The starting design is a 63-residue helical minibinder that lays its first helix against helices of its target, an acyl-CoA dehydrogenase/oxidase C-terminal domain-containing protein from Alcaligenaceae. All structures and binding effects described here are computed, not measured.

Target sequence: MHSEIGTLLSSTFGRLLEQQHPAAYARRALAADHDAQRALWKELADGGWLEAGSEAFQAEYGPGIQLMGEWAGRALLTLPYGASAFLANALLERAPALSDVVLDLAAHPASIRCDRNGDEQGWIDAYGPTAQYLRLSRQDQHWLLARYDPATLEAVQGLDPTVALARLHGPAVAQAELPAAQVLPVLQNHLVFLLAQLTGTAGASLDLAIAYAKEREQFGRPIGQFQAIKHALVDAWTGLDNSRYAVEALLAARAAPDPGLAALASRLAASASRRAVKLVIQVHGGIGFSWEHDAQLYLKRAYRLAIEAERLATLMQD

Starting binder sequence: MTEMELFLKALDIALSAIYYKGIPDIEKTVDYEKAADDVKEAYKLLKENGVDPKKLVKFLKGE

Folding the sequences together gives this model.
């Protein structure tokens, strides 16, 4: 399904993350190596990666969005790349008047909360004072994109320890209206990246369980040789792989938004990913509960991504 | 249902409620007196089946 050029570009993206944002880095993100995060963002911007959601990039690159999302998920990426490249920048391309709302993405990584009209305040991932904070909200007849002042964010301790959380607070400092025809195709592409990030997170978690099953011994043999564990791991892998076909179908439909397919792909990926990350804890037993083991980081990230994806798919439906 | 299976079921309930209902604040999640009703259901499930809810609290806090 992916072009040779799309595969090459996604592998280049993956190597960048492996080099500069290995999954182990996510554990230290709140202790905050701000210089490393700024350096990675600069590399993404200078390399043209913030343009990955543009029509021109996708026409040349092909459907590499899903592969890039998988790499971001495997890395437990702690930067708002998907929202910046596939939501904020893609909206700017379709509606240049948004340049009055959206700050330069190379200088200001974009964190975006998506919700419906009627929500006064909400929660948003926090990336410090140089980031920009946006709310994309669905109204009755249109969408509203609003920017908020970072100084008014109220820090909150969230359950995903790898990403800071804040209450979005105060009035918007800039805003603009968007017709649904400009928003929905962009939301669907962003959802593809988000779902791929979810399946990538779950896939990396399964790799941990497979490695553990090869090393951990009971009754004189690795536990991965016992039929019940082997079958459970294969079933989880197969379920996850099947959900990737649904995400691929959603990607293939990017020219004409399909809220029904978006909902189906989101449910399938969420179900498969939650099942996988729970099995990973189960295979690890007692150490799977330890703060020192990464299994819980993948589980918490996967639950957050699954629910975010399902919420986004719901917002696409009328 | 094994203790592990029960714990994972309670964890699924708690995490889904936290993220779906928009209650991401860890203090409102792990404090039984302040927790949302759905999170309290996860703690109740564990207690009713003889599993110490503190295990779930520790996991949610990252301890």
């Amino acid at each position: 399904m992916h072009s040779e050029i799309g595969t090459l570009l996604s592998s280049t993206f993956g190597r960048l993350l492996e080099q500069q944002h290995p999954a182990a880095y996510a554990r230290r993100a709140l202790a905050a190596d701000h210089d490393a995060q700024r350096a990675l963002w600069k590399e993404l911007a200078d390399g043209g990666w913030l343009e990955a959601g543009s029509e021109a990039f996708q026409a040349e690159y092909g459907p590499g969005i899903q592969l890039m999302g998988e790499w971001a998920g495997r890395a437990l990426l702690t930067l708002p790349y998907g929202a910046s490249a596939f939501l904020a920048n893609a909206l700017l391309e379709r509606a240049p008047a948004l340049s009055d709302v959206v700050l330069d993405l190379a200088a200001h990584p974009a964190s975006i909360r998506c919700d419906r009209n009627g929500d006064e305040q909400g929660w948003i991932d926090a990336y410090g004072p140089t980031a920009q904070y946006l709310r994309l909200s669905r109204q009755d007849q249109h969408w509203l994109l609003a920017r908020y002042d970072p100084a008014t964010l109220e820090a909150v301790q969230g359950l995903d320890p790898t990403v800071a959380l804040a209450r979005l607070h105060g009035p918007a400092v800039a805003q603009a209206e968007l017709p649904a025809a400009q928003v929905l195709p962009v939301l669907q592409n962003h959802l593809v990246f988000l779902l791929a990030q979810l399946t990538g997170t779950a896939g990396a978690s399964l790799d941990l369980a497979i490695a553990y099953a090869k090393e951990r011994e009971q009754f004189g043999r690795p536990i991965g040789q016992f039929q019940a564990i082997k079958h459970a791991l294969v079933d989880a892998w197969t379920g996850l792989d099947n959900s990737r076909y649904a995400v691929e179908a959603l990607l293939a439909a990017r020219a004409a938004p399909d809220p029904g397919l978006a909902a189906l792909a989101s449910r399938l990926a969420a179900s498969a990913s939650r099942r996988a990350v729970k099995l990973v804890i189960q295979v690890h037993g007692g150490i799977g509960f330890s703060w020192e083991h990464d299994a819980q980081l993948y589980l918490k990230r996967a639950y957050r991504l699954a629910i975010e994806a399902e919420r986004l798919a719901t917002l696409m439906q009328d | 249902m094994t203790e592990m299976e029960l714990f994972l079921k309670a964890l699924d309930i708690a995490l889904s409620a936290i993220y779906y209902k928009g209650i991401p604040d860890i203090e409102k999640t792990v404090d039984y007196e302040k927790a949302a009703d759905d999170v309290k259901e996860a703690y109740k499930l564990l207690k009713e089946n003889g599993v110490d809810p503190k295990k779930l609290v520790k996991f949610l806090k990252g301890e």

Along binder helix 1, M4 and F7 rest on target F289, L8 on target K278 and I281, and L11 and L15 on target L299 and Y303, respectively. Binder D12 forms a salt bridge with target K278, while binder Y19 and Y20 reach target I307. The following loop and helix 2 cover a second patch, around target W123, V156, Q157 and L159. From helix 4, binder F59 settles among target I281, F289, Q296, L299 and K300. Each variant is made from the best design so far and compared with it.

The first variant, D25N/F59D, is strongly disfavored by the calculation. It has no reliable placement on the target, so its contacts cannot be read. Putting a carboxylate into the largely nonpolar site of binder F59 is a likely cause, though the loop changes too.

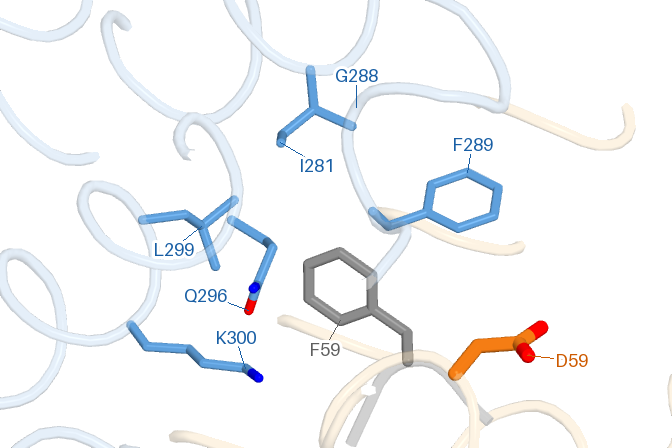
Binder change F59D is shown with the old side chain gray, the new one orange, and target residues including I281, F289 and L299 blue. Throughout, dashed lines are the polar contacts of just the one model drawn; the text goes by what most predictions agree on, which may be fewer bonds.

Y20F/D25N comes out behind in the prediction. Binder residue 20 still lies against target I307 without its hydroxyl, but binder N25 gives up the aspartate's packing on target V156 and only grazes Q157. Binder D12 also stops packing against target Y303. The looser loop may be responsible, although neither change is tested alone.

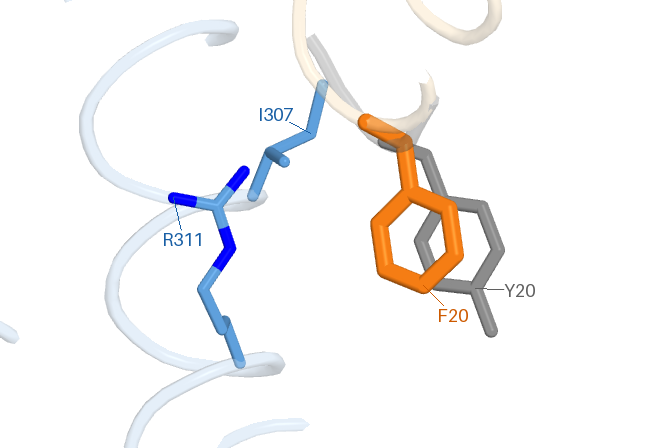
Binder change Y20F is shown beside target I307 and R311.

F7W/P24T is less likely to bind, by the model. The larger ring at binder position 7 keeps the same partner, target F289. Binder T24 retains target W123, trades L165 for V156 and hydrogen-bonds to R167. Those contacts do not explain the setback, though losing proline's rigidity might.

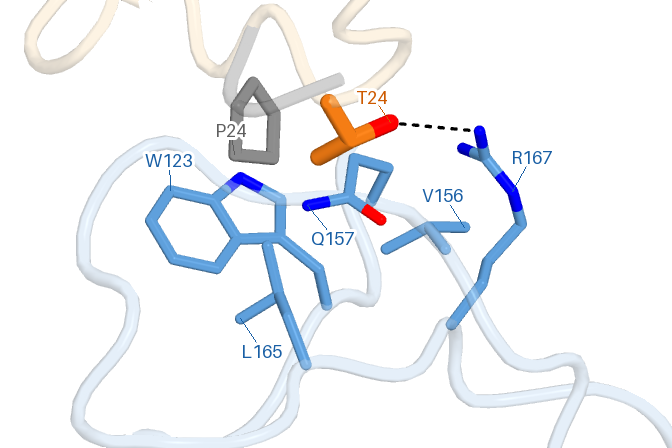
Binder change P24T is shown with target W123, V156, L165 and R167.

F59N is computed to be highly unfavorable, and the model cannot place the binder with confidence. This time position 59 changes alone, and the replacement is neutral. The likely problem is therefore the missing phenyl ring, whose broad nonpolar surface a small amide cannot supply.

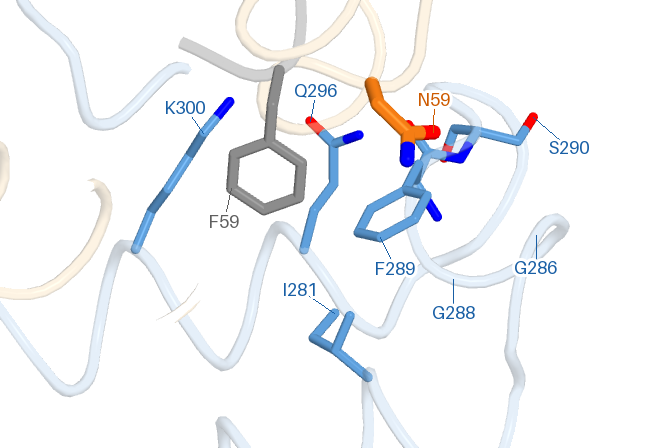
Binder change F59N, laid onto the earlier design's pose, is shown among target I281, F289, Q296 and K300.

M4N/L8I comes out about level in the prediction. Binder N4 keeps target F289 but lacks methionine's contacts with Q282 and G285. Binder I8 holds target K278 and I281 and adds Q282 and F289, so one change may offset the other. Neither is carried forward.

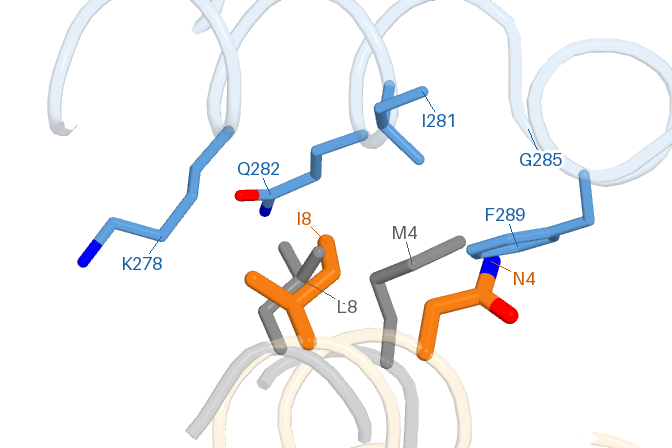
Binder changes M4N/L8I are shown against target K278, I281, Q282, G285 and F289.

The calculation is essentially indifferent to F7L/S16E, which is not kept. Leucine at binder position 7 still meets target F289, suggesting that a ring is optional there. Binder residue 16 stays peripheral, brushing target R274 instead of Y303 and I307. Binder Y20 gains a hydrogen bond to target R274, while binder M4, L8 and D12 each lose some packing.

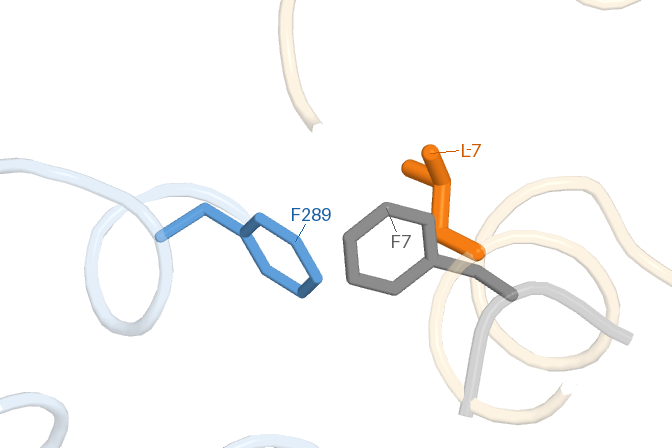
Binder change F7L is shown next to target F289.

F7Y/D25E is about as likely to bind as the starting design, by the model. Binder Y7 stays on target F289. The longer binder E25 preserves packing on target V156, adds W123 and forms a salt bridge with R167. These additions bring no net predicted gain, perhaps because pairing charges costs them some hydration, and the starting design stands.

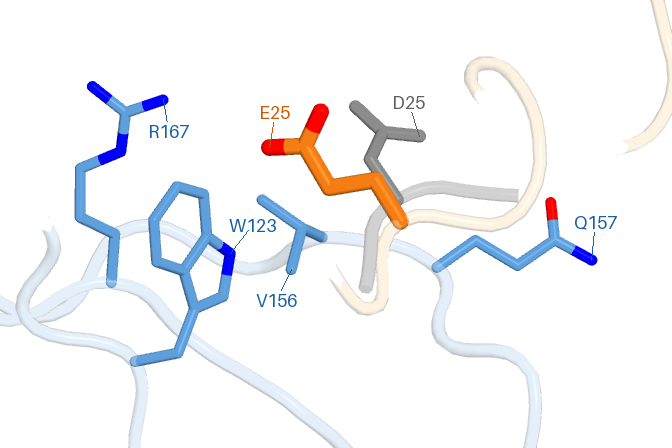
Binder change D25E is shown with target W123, V156, Q157 and R167.

L11F/D25A is computed to be unfavorable. Binder F11 keeps target L299 and adds Y303, while binder F59 loses target I281. Binder A25 lets go of target V156 and merely skims Q157, as asparagine did. That recurrence suggests the V156 contact is useful, although the extra bulk at position 11 could also carry a cost.

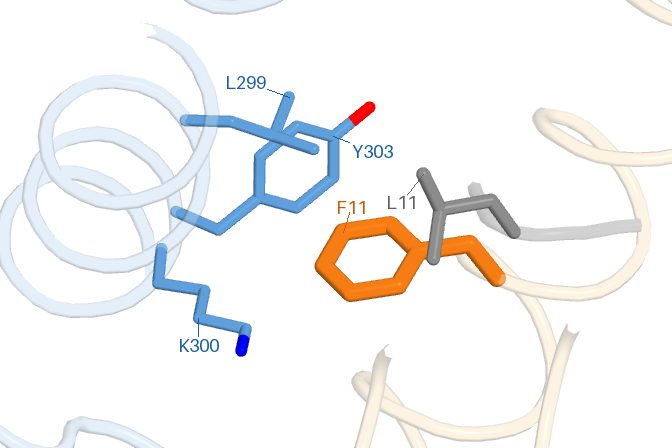
Binder change L11F is shown near target L299, K300 and Y303.

L15M/L60Y falls far behind in the prediction, with no dependable bound arrangement. In the starting design, binder L15 rests on target Y303, and binder L60 lightly touches target L159 and K300. Either the more flexible methionine or the hydroxyl-bearing ring might fit poorly, but there are no new contacts to tell which.

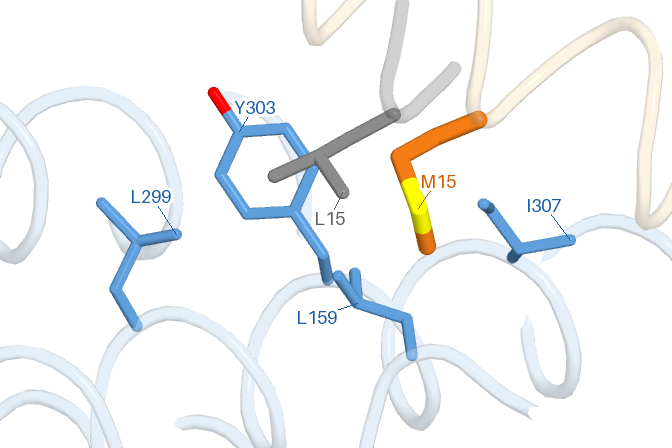
Binder change L15M is shown with target L159, L299, Y303 and I307.

D12A/L60I is much less likely to bind, by the model, which finds no convincing way to seat it. Alanine cannot reproduce binder D12's salt bridge to target K278 or its hydrogen bond to target Y303. That is a plausible cause, though isoleucine's different branching at binder position 60 may contribute.

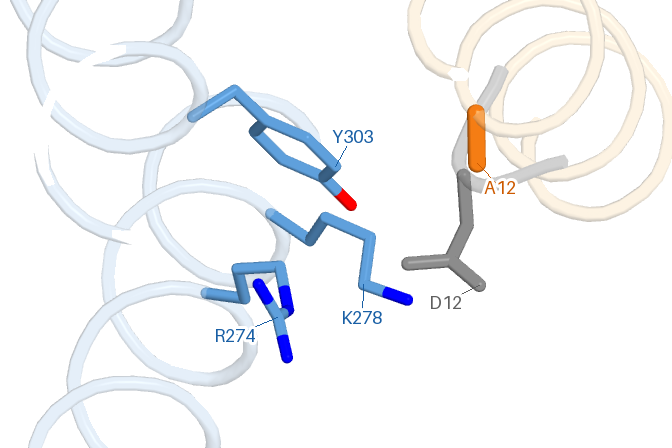
Binder change D12A is shown opposite target R274, K278 and Y303.

K28Y is computed to be roughly neutral and is not adopted. The original binder lysine sits near target R167, another positive charge. Tyrosine removes that pairing but finds no stable partner on the target, so relieving the repulsion seems to be worth little by itself.

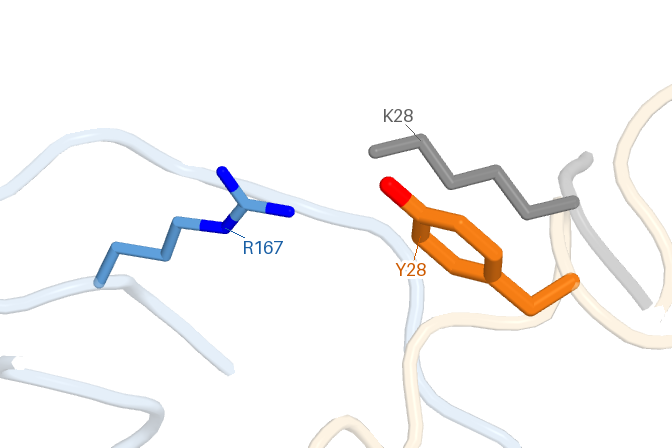
Binder change K28Y is shown alongside target R167.

The calculation heavily disfavors D12M, and again no trustworthy complex emerges. This variant isolates binder position 12. Methionine offers nonpolar surface but no charge to complement target K278. Together with the alanine variant, this points to the carboxylate as the feature that matters.

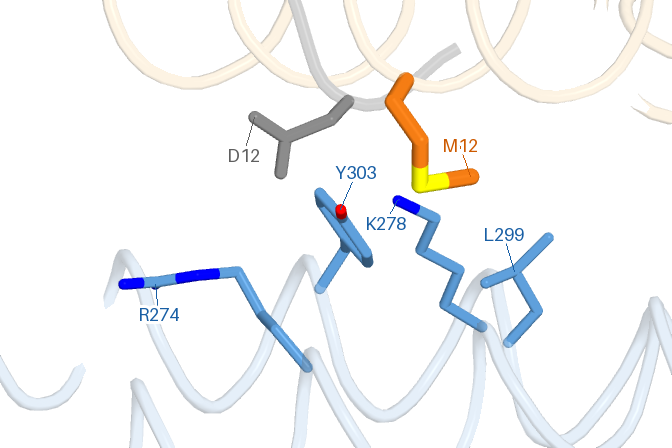
Binder change D12M is shown among target R274, K278, L299 and Y303.

With L15V/G62F, the prediction hardly moves. Binder V15 keeps target Y303 and picks up L159. Where glycine made only glancing contact, binder F62 lies against target P161, W291, Q296 and L297, while binder F59 loses target I281. The contacts do not show why the added packing fails to help, and the variant is left aside.

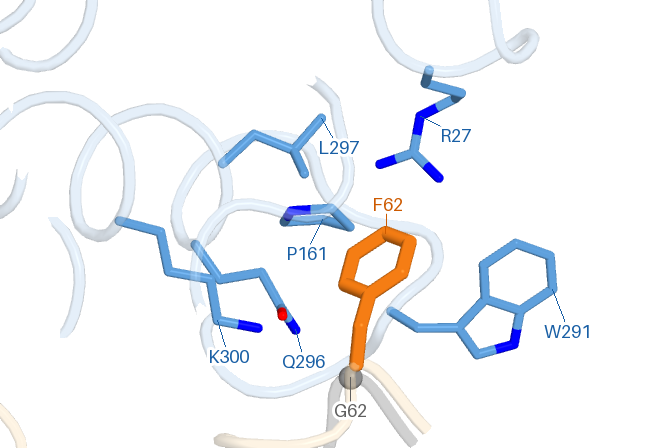
Binder change G62F is shown with target P161, W291, Q296 and L297.

K28Y/T29I comes out ahead in the prediction and becomes the best design so far. Binder Y28 now leans on target W123, and binder I29 meets target L159 as threonine did, but with a wholly nonpolar side chain. Binder P24 gains a backbone-to-backbone hydrogen bond with target L159, although binder F59 loses target I281. Since K28Y alone was neutral, T29I appears to make the difference, by itself or together with the tyrosine, perhaps by seating the neighboring loop better.

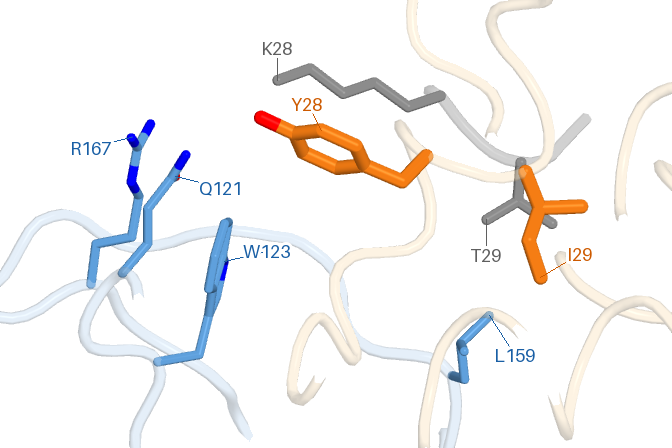
Binder changes K28Y/T29I are shown with target Q121, W123, L159 and R167.

L60F, added to K28Y/T29I, is strongly favored by the calculation and is kept. Leucine only brushed target L159 and K300, whereas binder F60 packs against L159. Contacts along helix 1 shift too: binder L8 trades target I281 for F289, binder L15 gains target L299 as binder L11 loses it, and binder Y19 reaches target A270. Binder D12 loses its hydrogen bond to target Y303 but keeps the salt bridge. The ring plausibly fills space that leucine left open and lets the binder settle differently. Tyrosine here fared very differently, but it brought a hydroxyl, came with L15M and lacked K28Y/T29I.

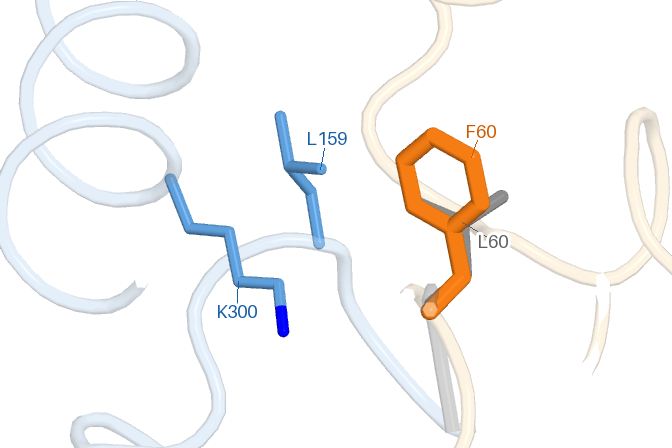
Binder change L60F is shown beside target L159 and K300.

The best design overall carries K28Y/T29I/L60F. It is far ahead of the start in the prediction, and its interface is modelled with confidence.

Final binder sequence: MTEMELFLKALDIALSAIYYKGIPDIEYIVDYEKAADDVKEAYKLLKENGVDPKKLVKFFKGE

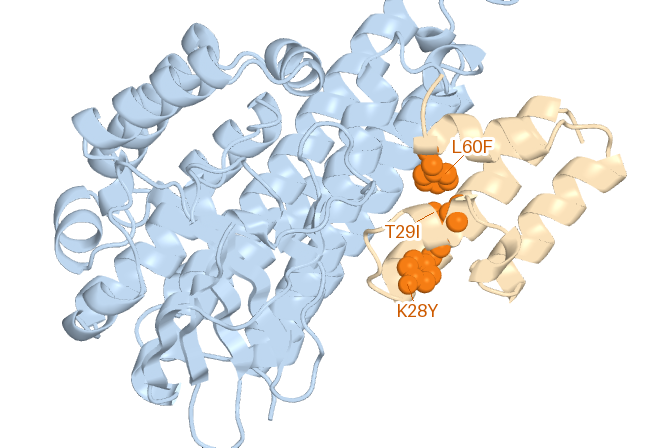
The whole final complex is shown with the target pale blue, the binder pale orange and the side chains of K28Y/T29I/L60F as orange spheres.

Against this target, the predictions favor a binder with two anchors: an aspartate at position 12 paired with target K278, and a phenylalanine at position 59 among target F289, Q296, L299 and K300. They also favor nonpolar cover for target L159, most clearly from binder F60, with I18 and I26 alongside. Binder Y28 and I29 are favored as a pair, though neither keeps a steady target contact in the final complex. Nearby, binder P24 and I26 make backbone hydrogen bonds to target L159 and Q157, and an acidic residue at binder position 25 maintains packing on target V156.

The predictions argue most firmly against a small polar residue at binder position 59 or a nonpolar one at 12. From paired changes only, they also caution against replacing binder P24 or putting alanine or asparagine at 25. Binder position 7 appears to accept leucine or tyrosine, and extra contacts from binder E25 or F62 bring no computed advantage in the combinations tried.